Interviewer: The target is a transposase from Pseudomonadaceae, or possibly one domain of it: MSTDAQTIVTLLDQQYEQLLVDARCLAASYVDASIKKYKKTGVKSVVAAVSIKQTSPNAYSIYWCKLVPLQGQKNKFAPLTIAKGNGKHKYPASSFEFVEYTYRRLVLQVESRLAEIRRIASENRQLRRTLVAYEKKLSRYQALNHDPLY

The starting minibinder is: VDITEALERFAEVDPEIRFDFEAMKARFAAAPEEYSDEDWFLRGMFLVGKFSARHGLEALPADMRGPNQ

The two are predicted to dock like this:
């Protein structure tokens, strides 16, 4: 792969990692806002939590889980992954019907921003794949056309 | 998973969770009549969520992680 292509791939990878940082910062802000806004009225016993998982060496997934209290066991909980359903980059609003109505608007705002990050991250990976494929084709062309014409 | 035990473990490995957990303990101690056991559990679960966003769901114990935990 050419030096120019390697530079572009490196920049795409750096941007992809910045999107992960952005998602983590948004998740932290969501926790802080949740604590400040809903301490009196909003959240009962089930918490919507953002989770970020590395799915391969060069890929991550940003998803939601429920933190569900275990019945009959004080101070104990279980995490439960929320299925994204048919949405490609965005959870449908119905996925958060378990959330109390006064808290749900915050969750939907956070999810809308996470969906933007997921969409841009997906496009970043697609551009990277396209560039790598193009460089392979260009290299084949250049190798075939090395000989001078007379 | 016991929320307090989980937070103690997370605080050992993540200074940001440690700071938040210490602040939570101080707040509950300063005004015990304003906070219930449910408040402790809910705020604890928000901090578990913060840890999960930083380290991933697999870092959360399912029964405090079976044999290697």
């Amino acid at each position: 792969m050419s030096t120019d292509a390697q530079t572009i791939v490196t920049l795409l990878d750096q941007q992809y990692e910045q999107l992960l940082v952005d998602a983590r910062c948004l998740a932290a802000s969501y926790v802080d806002a949740s604590i400040k806004k809903y301490k009196k009225t909003g959240v009962k016993s089930v918490v919507a939590a953002v989770s970020i998982k590395q799915t391969s060496p060069n890929a991550y997934s940003i998803y939601w889980c429920k933190l569900v209290p275990l019945q009959g066991q004080k101070n104990k909980f279980a995490p439960l992954t929320i299925a994204k359903g048919n949405g490609k980059h965005k959870y449908p609003a119905s996925s958060f019907e378990f959330v109390e109505y006064t808290y749900r608007r915050l969750v939907l705002q956070v999810e809308s921003r996470l969906a933007e990050i997921r969409r841009i991250a997906s496009e970043n990976r697609q551009l990277r794949r396209t560039l790598v494929a193009y460089e392979k084709k260009l290299s084949r062309y250049q190798a075939l056309n090395h000989d001078p014409l007379y | 998973v016991d929320i307090t035990e989980a937070l103690e473990r997370f605080a050992e490995v993540d200074p940001e969770i440690r700071f938040d957990f210490e602040a939570m303990k101080a707040r509950f101690a300063a005004a015990p009549e304003e906070y219930s056991d449910e408040d402790w559990f809910l705020r604890g679960m928000f901090l578990v969520g913060k840890f999960s966003a930083r380290h991933g769901l697999e870092a959360l114990p399912a029964d405090m992680r079976g044999p290697n935990q």

Designer: All the structures here are computed, and every judgment about binding comes from those models rather than from measurement.

Interviewer: What happens with R43H and L47W, both in the binder's third helix?

Designer: The modelled interaction gets weaker, so the starting design remains the current lead. H43 removes a positive charge near the target's K39 and rests against its I35, which looks helpful. But W47 finds no stable partner where leucine grazed I35, and the binder's L57 loses its backbone hydrogen bond to the target's S51. Either substitution could be responsible.

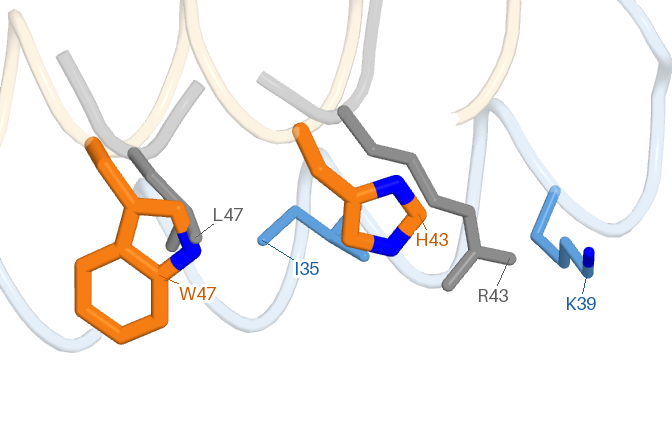
R43H and L47W near target I35 and K39, with old side chains gray, new ones orange and target residues blue. Here and below, any dashes link polar atoms that lie close in one sampled model; a bond that most other predictions lack is treated as absent in the text.

Interviewer: What about V1D at the binder's N-terminus, with F41Q in the third helix?

Designer: That is a large predicted loss, and the variant cannot be placed reliably on the target. In the current lead, V1 touches the target's F77 and hydrogen bonds to it through the backbone, while F41 lies against target P69, N75, K76 and F77. Making both side chains polar plausibly strips away the nonpolar cover for that patch.

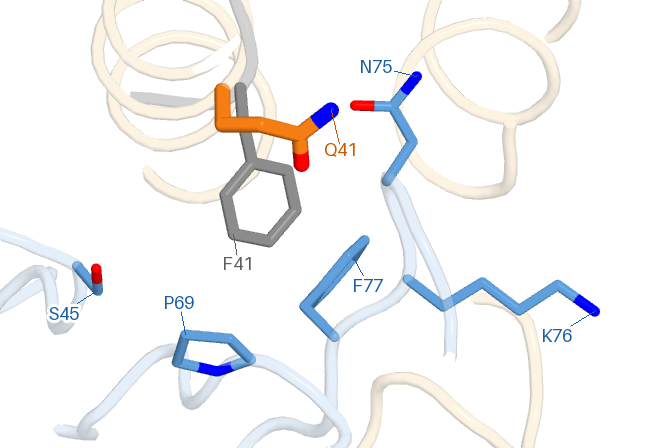
F41Q laid onto the earlier pose, with target P69, N75, K76 and F77.

Interviewer: And I3L in the first helix, combined with R54W and H55E in the third?

Designer: They are expected to reduce affinity greatly, and no dependable binding arrangement emerges. The original I3 contacts the target's N75 and F77, with a backbone hydrogen bond to N75. R54 and H55 only brush target R24 and I52, respectively. Those contacts don't reveal which substitution does the damage.

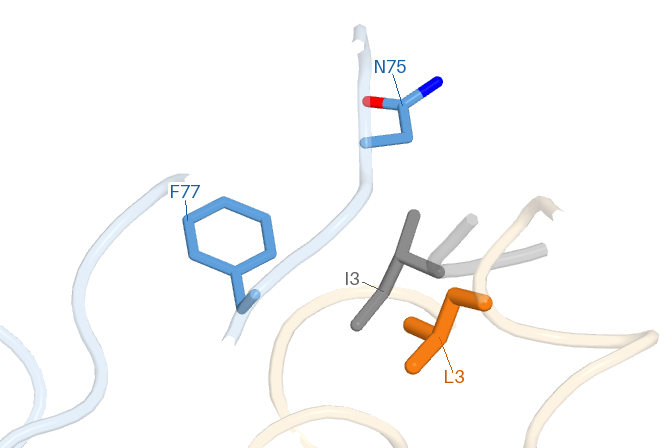
I3L beside target N75 and F77.

Interviewer: How does a variant with I3Y, D37N and L57V fare?

Designer: The modelled interaction gets much weaker, with the binder's position left uncertain. Tyrosine adds bulk where I3 meets target N75 and F77. Asparagine gives up the charge behind D37's salt bridge to target K74. Valine shortens L57, a loop residue that reaches target C65 and P79. Any of these could contribute.

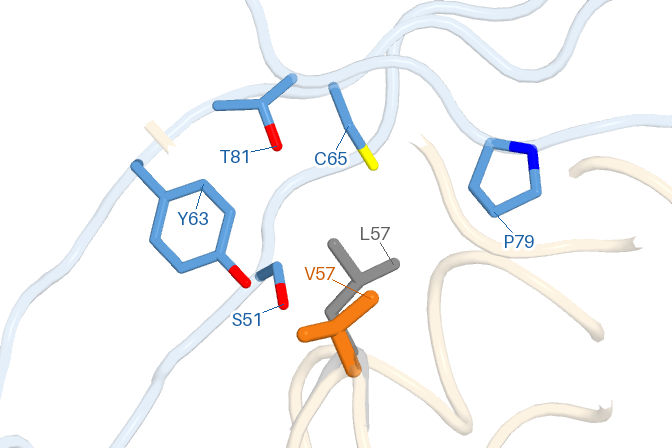
L57V laid onto the earlier pose, with target S51, Y63, C65 and P79.

Interviewer: What do M45V and F46Q do in the middle of the third helix?

Designer: They bring a predicted loss. V45 keeps methionine's contacts with target V47, L67 and F77. However, F46 spreads across target S34, I35, V47 and Y103, whereas Q46 retains only I35. I infer that this largely hydrophobic surface misses the aromatic ring, although valine's poorer fit to a helix may also matter.

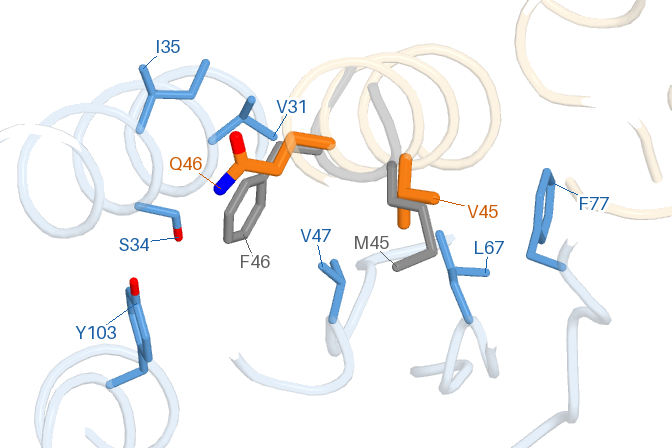
F46Q and M45V among target S34, I35, V47, L67, F77 and Y103.

Interviewer: What about A53V alone, farther along that helix?

Designer: It is expected to reduce affinity, and the model no longer settles on a trustworthy placement. Alanine sits lightly against target R24, A27, V50, S51 and I52. Valine branches right next to the backbone, which may be awkward at that junction, but there are no reliable new contacts to confirm it.

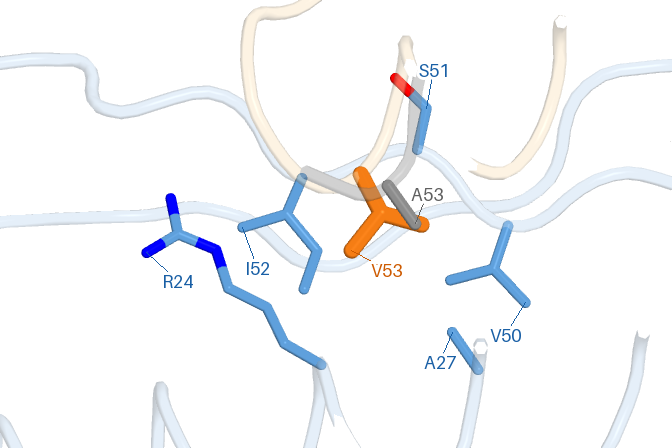
A53V near target R24, A27, V50, S51 and I52.

Interviewer: Suppose it is A53M, together with V1T and D2Y?

Designer: The predicted loss is large, again without a credible docked structure. Threonine makes the side chain against target F77 more polar, tyrosine replaces the acidic residue beside target K76, and methionine lengthens the small residue near target A27 and V50. Their effects cannot be separated.

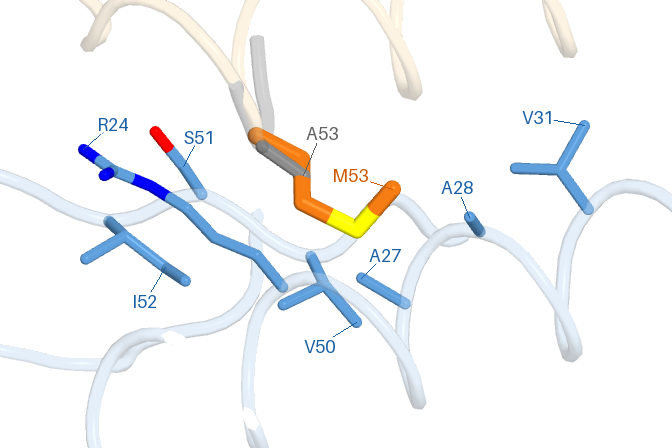
A53M laid onto the earlier pose, with target R24, A27, V31 and V50.

Interviewer: What comes of S52I in the third helix and G66N in the binder's tail?

Designer: The modelled interaction gets stronger, and this variant becomes the current lead. Serine hydrogen bonded to the target's S51; isoleucine instead lies against S51 and C65, on the target's strands. Elsewhere, the binder's E58 gains a salt bridge to target K53, and its P67 reaches target L70. Neither G66 nor N66 holds a lasting contact, so burying the isoleucine is the likelier explanation, though it isn't isolated.

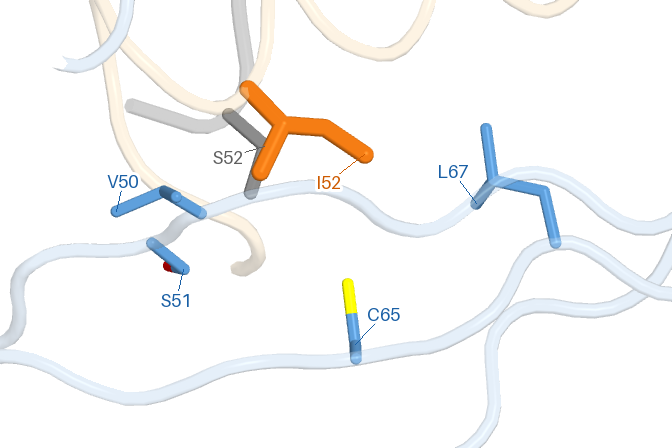
S52I with target V50, S51, C65 and L67.

Interviewer: How about introducing tyrosines with E38Y, F41Y and F46Y?

Designer: That gives a predicted loss. The binder's new Y38 does reach the target's Y38 and K44. But Y41 lets go of target K76 and F77, Y46 lets go of target Y103, and the binder's P67 leaves target L70. Tyrosine's hydroxyl needs room and a polar partner, which the phenylalanine sites may not offer.

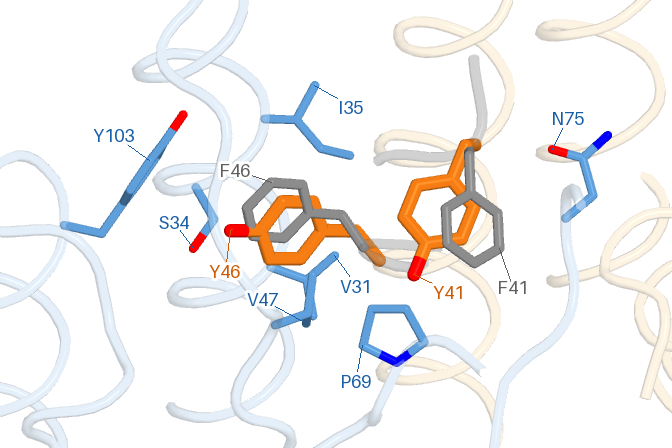
F46Y and F41Y with target S34, I35, V47, P69, N75 and Y103.

Interviewer: What does G56Y do, just after the third helix?

Designer: It makes the modelled interaction weaker. Glycine only skimmed target S51 and I52, while tyrosine reaches target L20, I52, K53 and Q54, and new backbone hydrogen bonds appear nearby. Yet the binder's I52 loses target C65, and its L57 loses both target P79 and the hydrogen bond to S51. The ring seems to win its contacts by displacing the loop from a better position.

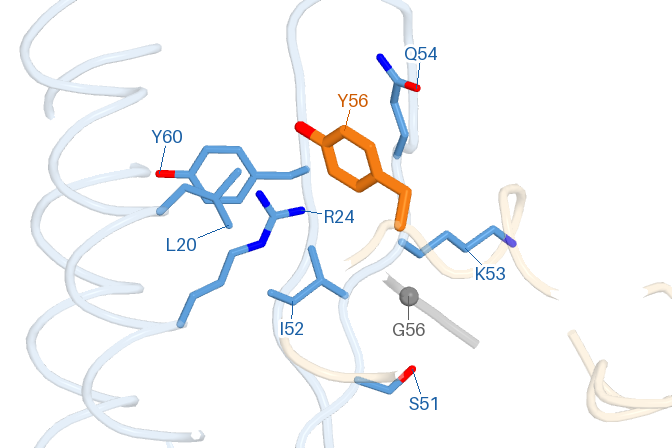
G56Y among target L20, S51, I52, K53 and Q54.

Interviewer: And L42Q, in the third helix?

Designer: This is expected to enhance affinity greatly, and it is carried into the current lead. Leucine rested against the target's Y38 and S45. Glutamine keeps Y38, adds K44 and hydrogen bonds to the backbone of S45. The binder's I52 also picks up target A49, although its F41 slips off target F77. An exposed loop backbone offers polar groups that an amide can satisfy and leucine cannot, which probably explains the gain.

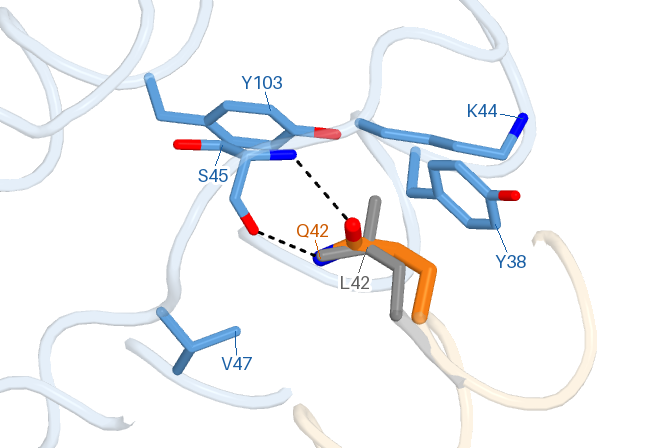
L42Q beside target Y38, K44 and S45.

Interviewer: What happens when D2Y is paired with A53N?

Designer: The result is a predicted loss. Y2 leans on target K76, which aspartate hardly reached. N53 adds contact with target A27 and preserves alanine's backbone hydrogen bond to target V50. The binder's I52 does lose target A49, but otherwise the contacts offer little explanation.

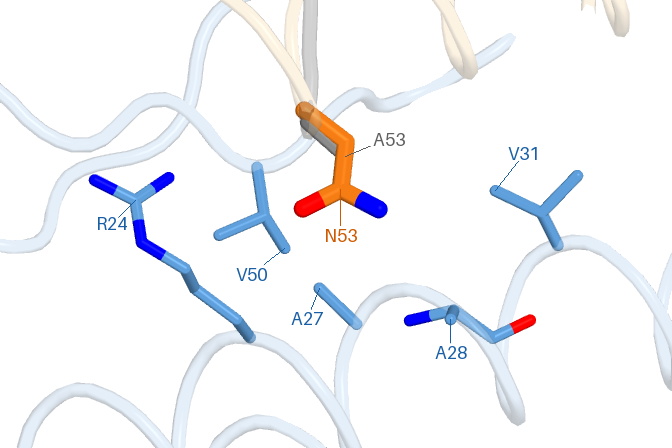
A53N near target A27, A28, V31 and V50.

Interviewer: And A53E, with R27K in the binder's second helix?

Designer: Predicted affinity is essentially unchanged, so the current lead stays. R27 sat near the similarly charged target K39, while K27 has no persistent contact. E53 touches target A27 and A28 and keeps the backbone bond to V50. Position 53 can evidently hold something longer than alanine in this combination, so size alone doesn't account for its behavior.

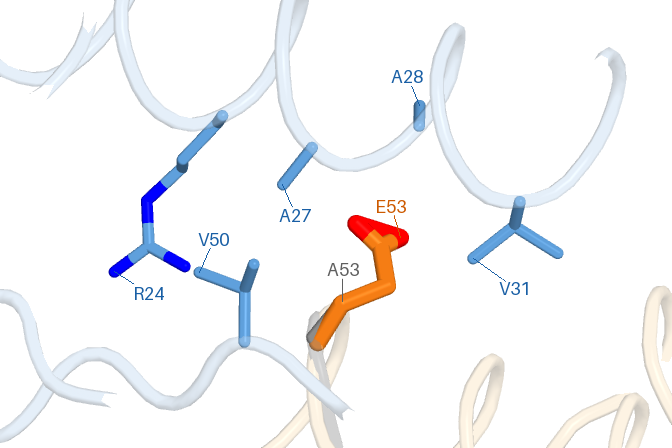
A53E near target A27, A28, V31 and V50.

Interviewer: What about Q42L, K50W and E58F together?

Designer: The modelled interaction becomes far weaker. L42 keeps target Y38 but gives up K44 and the hydrogen bond to S45. W50 adds target A28 to lysine's contact with V31. F58 still touches target K53, but cannot form glutamate's salt bridge to it or the hydrogen bond to target Y63. The binder's I52 also loses target A49 and C65. Undoing the glutamine probably hurts, given its effect alone, and the lost charge pairing may add to that.

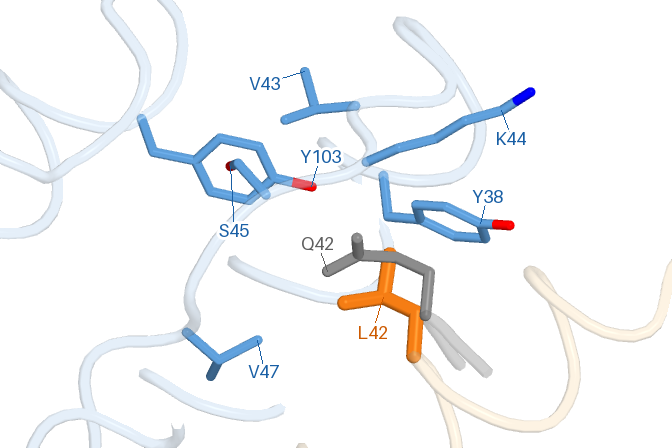
Q42L beside target Y38, K44 and S45.

Interviewer: How does D39G in the third helix fare, with L57F and L60W in the following loop?

Designer: They are expected to reduce affinity. Glycine removes D39's hydrogen bond to target Y38 and salt bridge to target K44, although the binder's E38 takes over that lysine. F57 trades target Y63 for C65 and T81 while keeping P79, and W60 settles on target F77 and P79, where leucine only grazed P79. Meanwhile, the binder's I52 loses target C65. The bigger rings may not make up for those losses, and glycine could also loosen the helix.

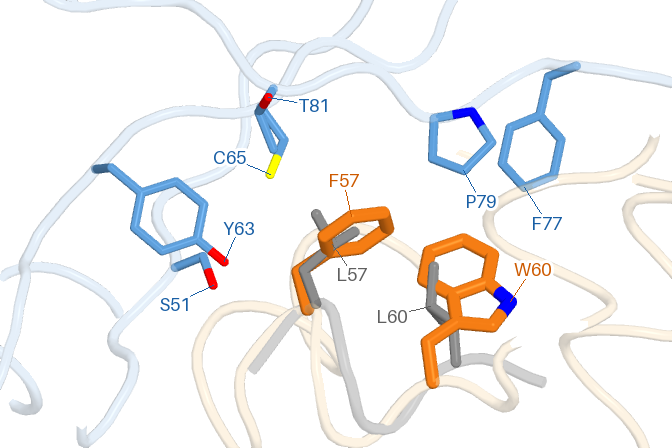
L57F and L60W with target Y63, C65, F77, P79 and T81.

Interviewer: What about V1F and I3L at the N-terminus, along with K50R?

Designer: That is a predicted gain, and all three join the current lead. V1 had been only brushing target K76; F1 lies against target F77 and P79 and makes a backbone hydrogen bond to F77. L3 keeps isoleucine's hold on target N75 and adds F77. R50 still covers target V31 and now forms a salt bridge with D32, plausibly through its longer reach. The binder's T4 also hydrogen bonds to target N75. No substitution can take sole credit, but leucine at position 3, part of an earlier losing variant, is clearly tolerated here.

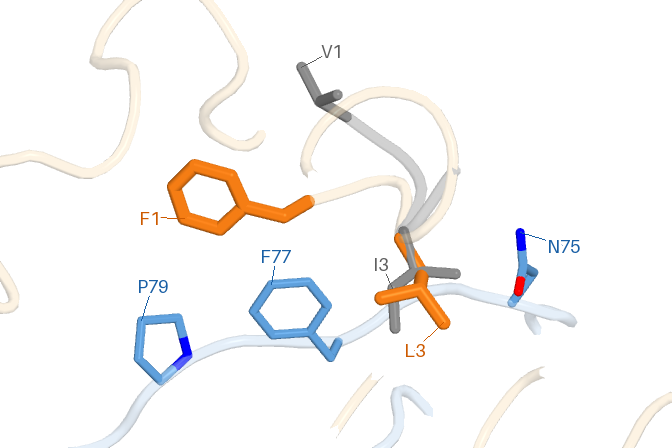
V1F and I3L with target N75, F77 and P79, the old binder laid onto the new pose.

Interviewer: What does I52R do?

Designer: It causes a large predicted loss. Isoleucine nestles among target A49, S51, C65 and L67. Arginine hydrogen bonds to S51 and touches C65, but abandons A49 and L67. The binder shifts, its F1 leaving target P79, its F41 leaving K76, and its L57 losing the bond to S51. A long, charged side chain appears ill suited to this mostly nonpolar patch.

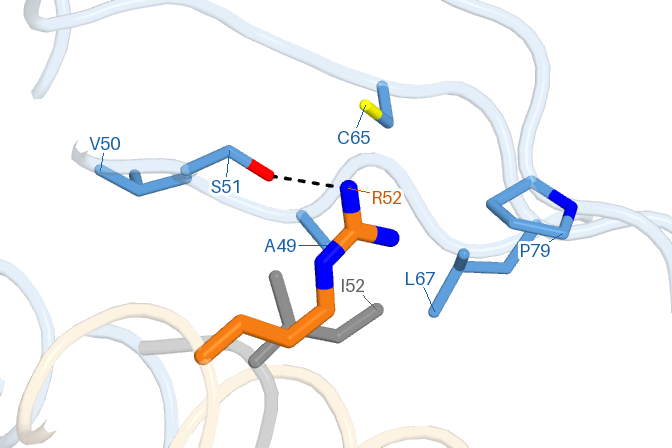
I52R among target A49, S51, C65 and L67.

Interviewer: Which design comes out best overall?

Designer: The one carrying V1F, I3L, L42Q, K50R, S52I and G66N. Its interface is modelled with confidence, and its predicted binding is far stronger than the starting design's. Its sequence is: FDLTEALERFAEVDPEIRFDFEAMKARFAAAPEEYSDEDWFQRGMFLVGRFIARHGLEALPADMRNPNQ

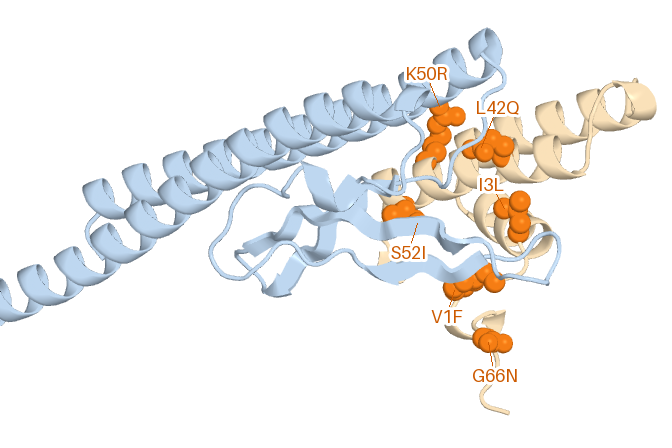
The final complex, with the target pale blue, the binder pale orange and side chains that differ from the start as orange spheres.

Interviewer: So what does this target want from a binder?

Designer: The predictions favor a helix with a hydrophobic center and well-matched polar edges. On the binder, F46 covers the target's I35, V47 and Y103, M45 and V48 cover its L67 and F77, and I52 fills the patch around its A49 and C65. F1, L3 and F41 clasp the target's loop around N75 and F77, while L57 anchors the binder's own loop near target P79.

At the edges, the clearest preference is glutamine at binder position 42, bonding to the backbone of target S45. The best design also pairs the binder's D37, D39 and E58 with target K74, K44 and K53, and its R50 with target D32, though no variant tests these pairs singly.

The predictions argue against arginine at binder position 52, valine at 53 and tyrosine at 56. Less directly, they argue against making F41 or F46 more polar, or replacing polar partners with hydrophobic bulk. Extra contacts tend to be a poor trade when they pull the binder's I52 or L57 away from the target's strands.